# Mutating a minibinder against a Shewanella DUF3319 protein

A phenylalanine juts from a helix of the target, with charged side chains nearby and a proline-rich loop just beyond. This site belongs to a DUF3319 domain-containing protein from Shewanella, and the design facing it is a helical minibinder of 84 residues.

Target sequence: MRKLIYQGFVLTNPDGLTNTWCLTIGEQRRVGSLFELRRQIHFYQELGVLPPPKPLHRRAGPKH

Starting binder: MSIMAAFRRYVRRNWKGSARSFAEVGKEFMRRAVRSKREARRFMSRFREALEILLENEEDPRRVRAIKRDAYDAFGRIWESLSD

In silico complex, binder last:
Amino acid sequence: MRKLIYQGFVLTNPDGLTNTWCLTIGEQRRVGSLFELRRQIHFYQELGVLPPPKPLHRRAGPKH
Amino acid sequence: MSIMAAFRRYVRRNWKGSARSFAEVGKEFMRRAVRSKREARRFMSRFREALEILLENEEDPRRVRAIKRDAYDAFGRIWESLSD
């Protein structure tokens, strides 16, 4: 489990891949690269809410 | 209170969670709450930053351009109406 603290926010990466960093704020969770999550933290610091999560790759394919 | 603190509150009450809705909220806020060119300059700079982050989720570049044009053309018109 990798862990990083960025500007008071805790980021975790249990899988250790480039795009598997995880940010949790309250009940909301975001997964992505450090670059993406840092931009989402900036948005949150400005506006007090997270941007909506990215659509999943599966949005174009079958979902069950 | 800063212009961005007021905008944050307005977003919390009015934003529906999409980039298009964010552009609509930004236009309404600038029209209703921004009263000087100084405030407008601060707001537009920060609004642009936030909208770019939201637009990273938009895959269609035509939709990105349309949302940006809609917001920024309106901002320009409102800017012209603010007192010198």

All structures and binding changes here come from computational prediction, and none is measured. Each mutant is made from the parent, the best design so far, and compared with it.

## E59->F

Problem. Binder E59 sits in a loop and makes no lasting contact with the target. What does E59->F do?

Solution. Predicted binding is essentially unchanged, and the parent stays. F59 only grazes target P55, probably burying too little surface to matter.

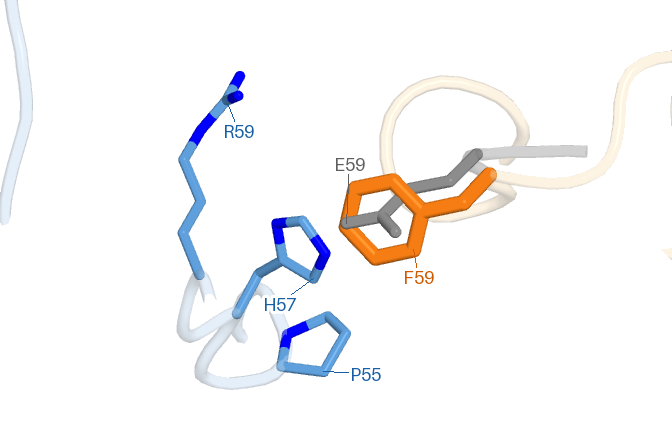
E59->F near target P55, H57 and R59, with the old side chain gray, the new one orange and target residues blue. Here and below, any dashes link polar atoms that lie close in one sampled model; the description keeps to bonds found in a majority of the models.

## R8->V and E56->R

Problem. Binder R8, in helix 1, hydrogen-bonds to the backbone of target E46 and rests against target L47. Binder E56, in helix 3, lies along target R39 and forms a salt bridge with it. What follows from R8->V with E56->R?

Solution. The mutant is predicted to bind far more weakly and is dropped. It has no reliable placement on the target. Valine cannot supply the side-chain hydrogen bond, and arginine may repel target R39, but either mutation could be responsible.

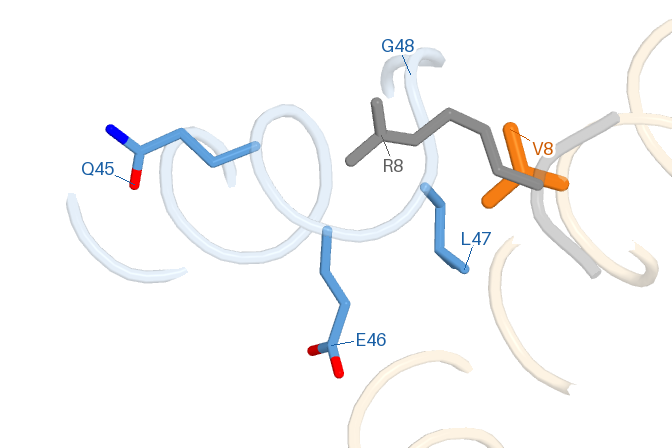
R8->V beside target Q45, E46, L47 and G48.

## R46->N

Problem. Binder R46, in helix 3, forms a salt bridge with target E46. How does R46->N fare?

Solution. The modelled interface deteriorates sharply, so arginine stays. The shorter, neutral asparagine hardly reaches target E46, suggesting that this position needs length, positive charge or both.

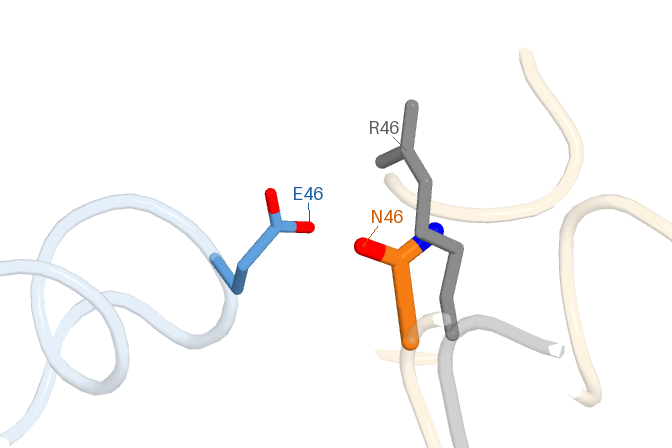
Binder R46->N opposite target E46.

## I53->D and N57->Y

Problem. Binder I53, in helix 3, lies against target R39 and F43. In the following loop, binder N57 hydrogen-bonds to the backbone of target P52 and touches target K54. What do I53->D and N57->Y do together?

Solution. They are predicted to destabilize the complex greatly and are discarded. No dependable arrangement emerges. Burying aspartate against target F43 could be costly, although this mutant cannot separate the two effects.

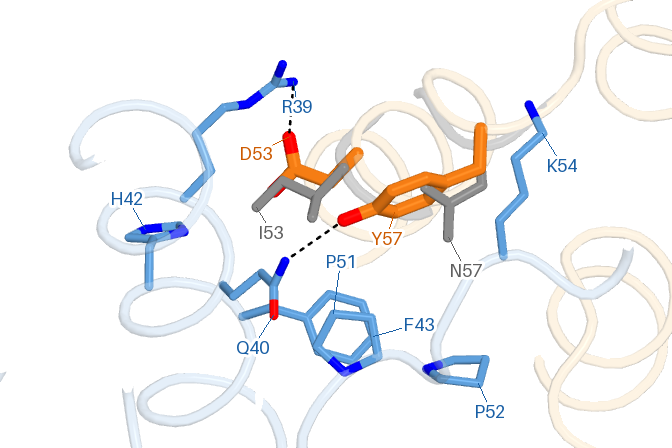
I53->D and N57->Y with target R39, F43, P52 and K54.

## R8->W and W15->Y

Problem. Binder R8 meets target L47 and the E46 backbone, while binder W15 reaches from a loop to target F43, V49 and P52. What happens with R8->W and W15->Y?

Solution. Much weaker binding is predicted, and the parent stands. The binder's position becomes uncertain. Losing arginine's hydrogen bond or shrinking the loop's aromatic side chain might each contribute.

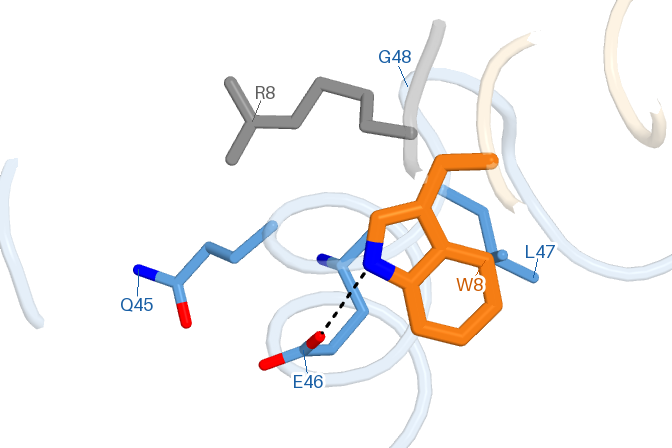
R8->W beside target Q45, E46, L47 and G48.

## F22->W

Problem. Binder F22, in helix 2, touches target L47. What is the effect of F22->W?

Solution. The modelled interface deteriorates severely, so phenylalanine remains. There is no trustworthy bound structure to inspect, but the larger indole may crowd target L47 or disturb the binder's own helices.

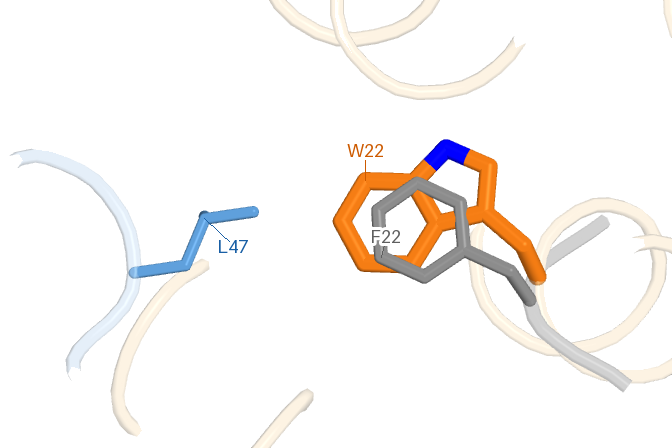
F22->W next to target L47.

## A50->K

Problem. Binder A50, in helix 3, sits against target F43. How does A50->K compare?

Solution. This mutant is predicted to bind more tightly and becomes the parent. K50 lies across target F43, E46 and L47 and forms a salt bridge with that glutamate. Its hydrocarbon stem and charged tip plausibly suit this partly oily, partly acidic patch. Elsewhere, binder E56 gains a salt bridge to target K54, while binder E49 comes near the like charge of target E46.

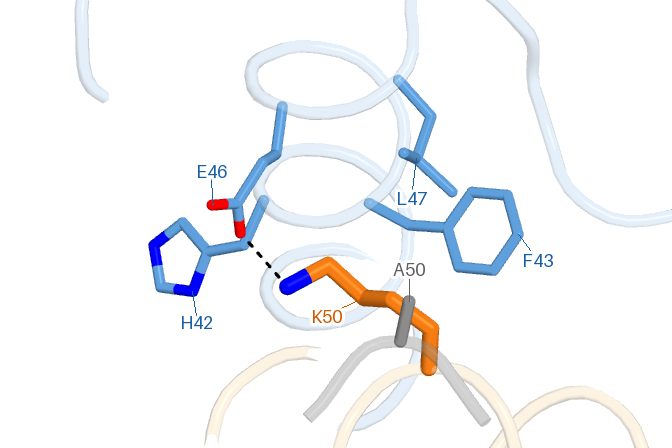
A50->K among target H42, F43, E46 and L47.

## E56->A

Problem. Binder E56 now forms salt bridges with target R39 and K54. What does E56->A change?

Solution. The mutation is predicted to destabilize the complex and is not kept. Alanine has no persistent target contact, so the lost charge pairing is the likely cost.

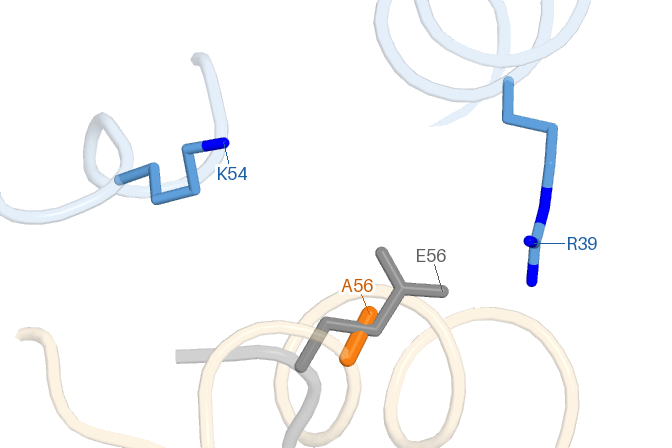
E56->A with target R39 and K54.

## E52->W and N57->L

Problem. Binder E52, in helix 3, has no regular partner on the target. Binder N57 hydrogen-bonds to the target's P52 backbone and touches its K54 and P55. What comes of E52->W with N57->L?

Solution. The mutant is predicted to bind more weakly and is set aside. W52 finds no partner either. L57 touches target P52 and K54 without the hydrogen bond, and binder E56 loses its bridge to target K54. These polar losses may explain the decline, though neither mutation is isolated.

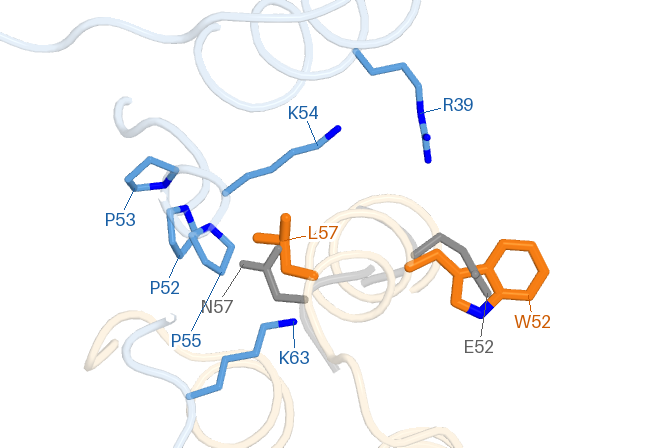
E52->W and N57->L near target R39, P52, K54 and P55.

## W15->Y

Problem. In this parent, binder W15 covers target F43 and V49. What does W15->Y do alone?

Solution. The modelled interface deteriorates, and tryptophan is retained. Tyrosine reaches only target V49. Packing also lapses between binder R46 and target E46, and between binder I53 and target R39. The broader indole probably helps seat the binder over target F43.

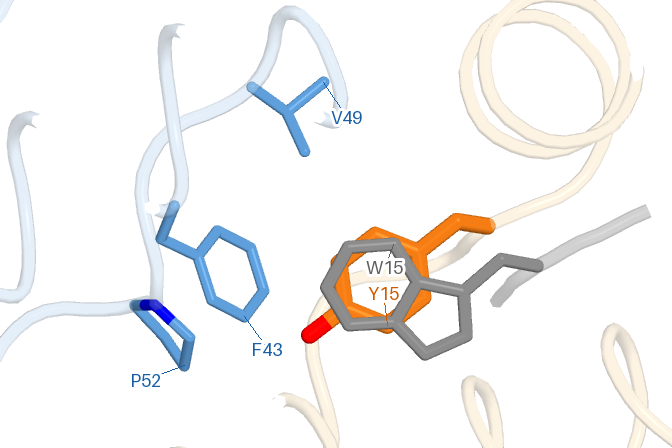
W15->Y beside target F43, V49 and P52.

## L54->R

Problem. Binder L54, in helix 3, nestles against target F43 and P51. How does the complex respond to L54->R?

Solution. A large destabilization is predicted, leaving the parent in place. The mutant cannot be positioned with confidence. A long, charged side chain is probably hard to accommodate between these nonpolar rings.

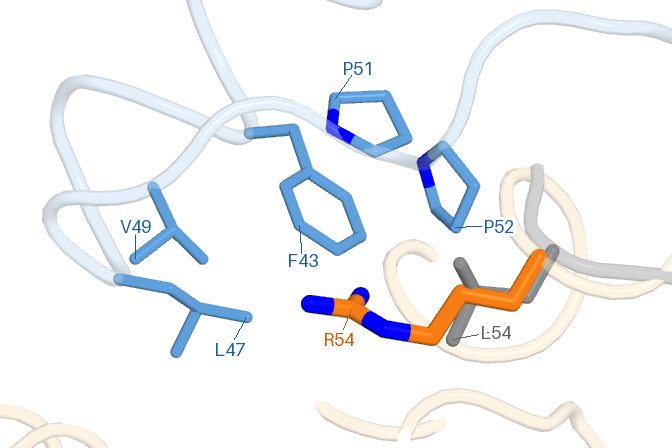
L54->R overlaid on the parent's pose, with target F43, L47, V49, P51 and P52.

## D73->G

Problem. Binder D73, in helix 4, makes no sustained target contact. What does D73->G do?

Solution. Predicted binding holds about level, and the parent is kept. Glycine makes no contact either. It can loosen a helix, but no such cost shows at this interface.

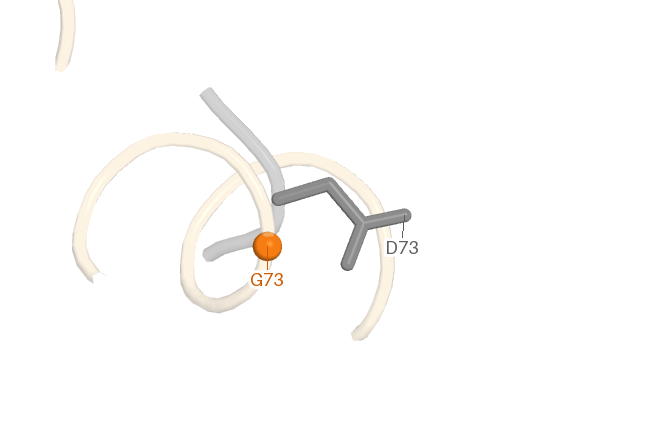
D73->G, with no target residue close enough to draw.

## K50->T and L54->W

Problem. Binder K50 spans target F43, E46 and L47, pairing with the glutamate's charge, and binder L54 touches target F43 and P51. What results from K50->T with L54->W?

Solution. The mutant is predicted to bind far more weakly and is dropped. Its bound geometry is unresolved. Threonine gives up the salt bridge and tryptophan may be too bulky, but their shares of the loss are unknown.

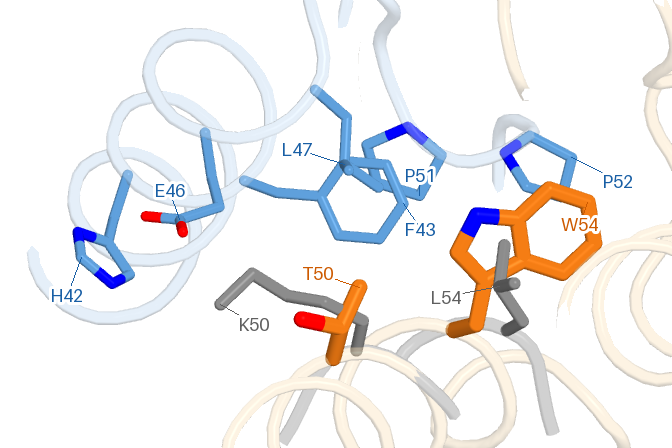
K50->T and L54->W with target F43, E46, L47 and P51.

## K50->H

Problem. Binder K50 still contacts target F43 and L47 and forms its salt bridge with target E46. How does K50->H fare?

Solution. The modelled interface improves, making this the new parent. H50 touches the same residues and hydrogen-bonds to target E46. That glutamate also gains a salt bridge from binder R42 and is no longer close to binder E49. Binder N57 adds a hydrogen bond to the target's P53 backbone. The benefit may come as much from these neighbours as from the ring itself.

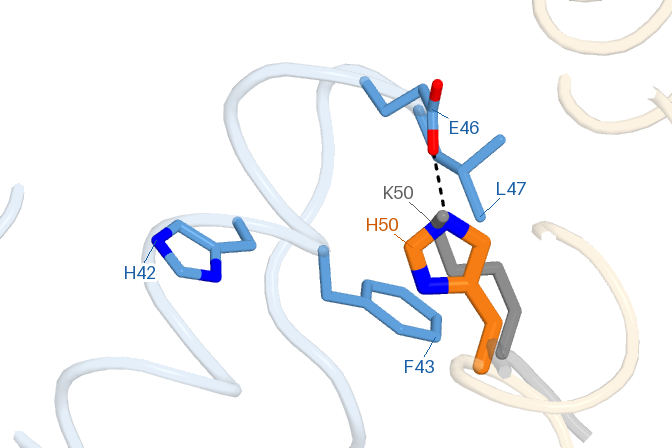
K50->H among target H42, F43, E46 and L47.

## L54->A and N57->Y

Problem. Binder L54 meets target F43 and P51. Binder N57 hydrogen-bonds to the backbone of target P52 and P53 and touches target P55. What do L54->A and N57->Y do?

Solution. Together they are predicted to stabilize the complex, and both are carried forward. A54 touches target P52. Y57 hydrogen-bonds to target E36 and Q40 and lies against target E36, P53 and K54.

Binder W15 now reaches target P51, binder F22 reaches target F43, and the backbone of binder E52 hydrogen-bonds to target R39. Target E46 loses its bridge to binder R42 and its packing with binder R46. Alanine may let the binder settle so that tyrosine spans the target's helix and loop. Neither mutation earns the credit alone, and N57->Y also appears in the much poorer mutant carrying I53->D.

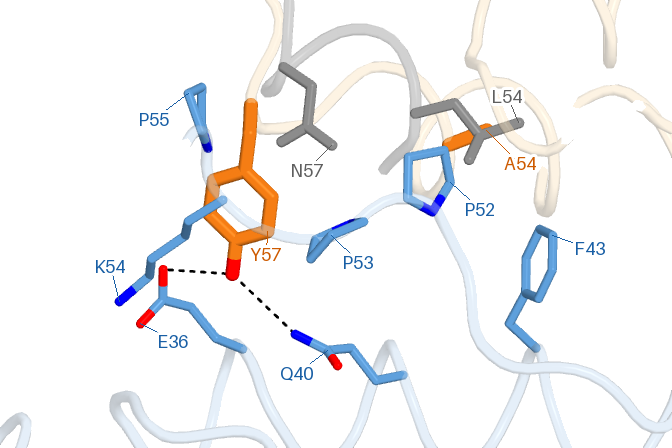
L54->A and N57->Y with target E36, Q40, F43, P52, P53 and K54.

## H50->A

Problem. Binder H50 contacts target F43, E46 and L47 and hydrogen-bonds to the glutamate. What happens with H50->A?

Solution. Predicted binding is about the same, and the parent keeps H50. Alanine touches only target F43, so the contacts do not explain the tie. Position 50 may matter less once A54 and Y57 are present.

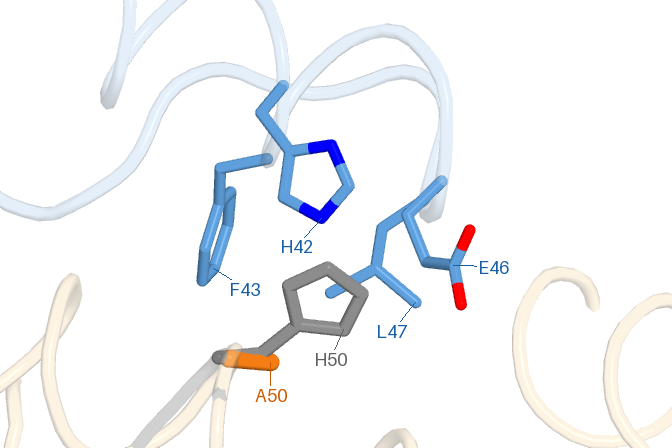
H50->A among target H42, F43, E46 and L47.

## What this target wants from a binder

The best design carries A50->H, L54->A and N57->Y. It is predicted to bind far more tightly than the start, with a confidently modelled interface.

Final binder: MSIMAAFRRYVRRNWKGSARSFAEVGKEFMRRAVRSKREARRFMSRFREHLEIALEYEEDPRRVRAIKRDAYDAFGRIWESLSD

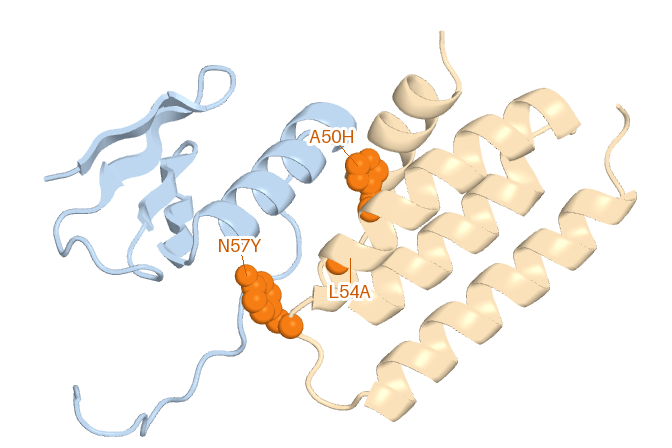
The final complex, with the target pale blue, the binder pale orange and side chains that differ from the start as orange spheres.

The predictions favor a nonpolar cover over target F43, L47, V49, P51 and P52, supplied by binder F7, W15, F22, I53 and A54. Ring size appears to matter, with tryptophan preferred to tyrosine at 15 and phenylalanine to tryptophan at 22.

Around that patch, they favor complementary charges: binder R46 for target E46, and binder E56 for target R39. Binder R8 offers a hydrogen bond to the target backbone, though it is never tested alone. A small residue at binder position 54 and tyrosine at 57 are favored as a pair. Histidine suits binder position 50, where alanine does about as well once that pair is present.

The predictions argue against removing the salt bridges of binder R46 and E56 or placing arginine at 54. Aspartate at 53 and tryptophan at 54 are also suspect, on the evidence of double mutants only. The mutations tried at binder positions 59 and 73, which make little or no contact, bring no predicted gain.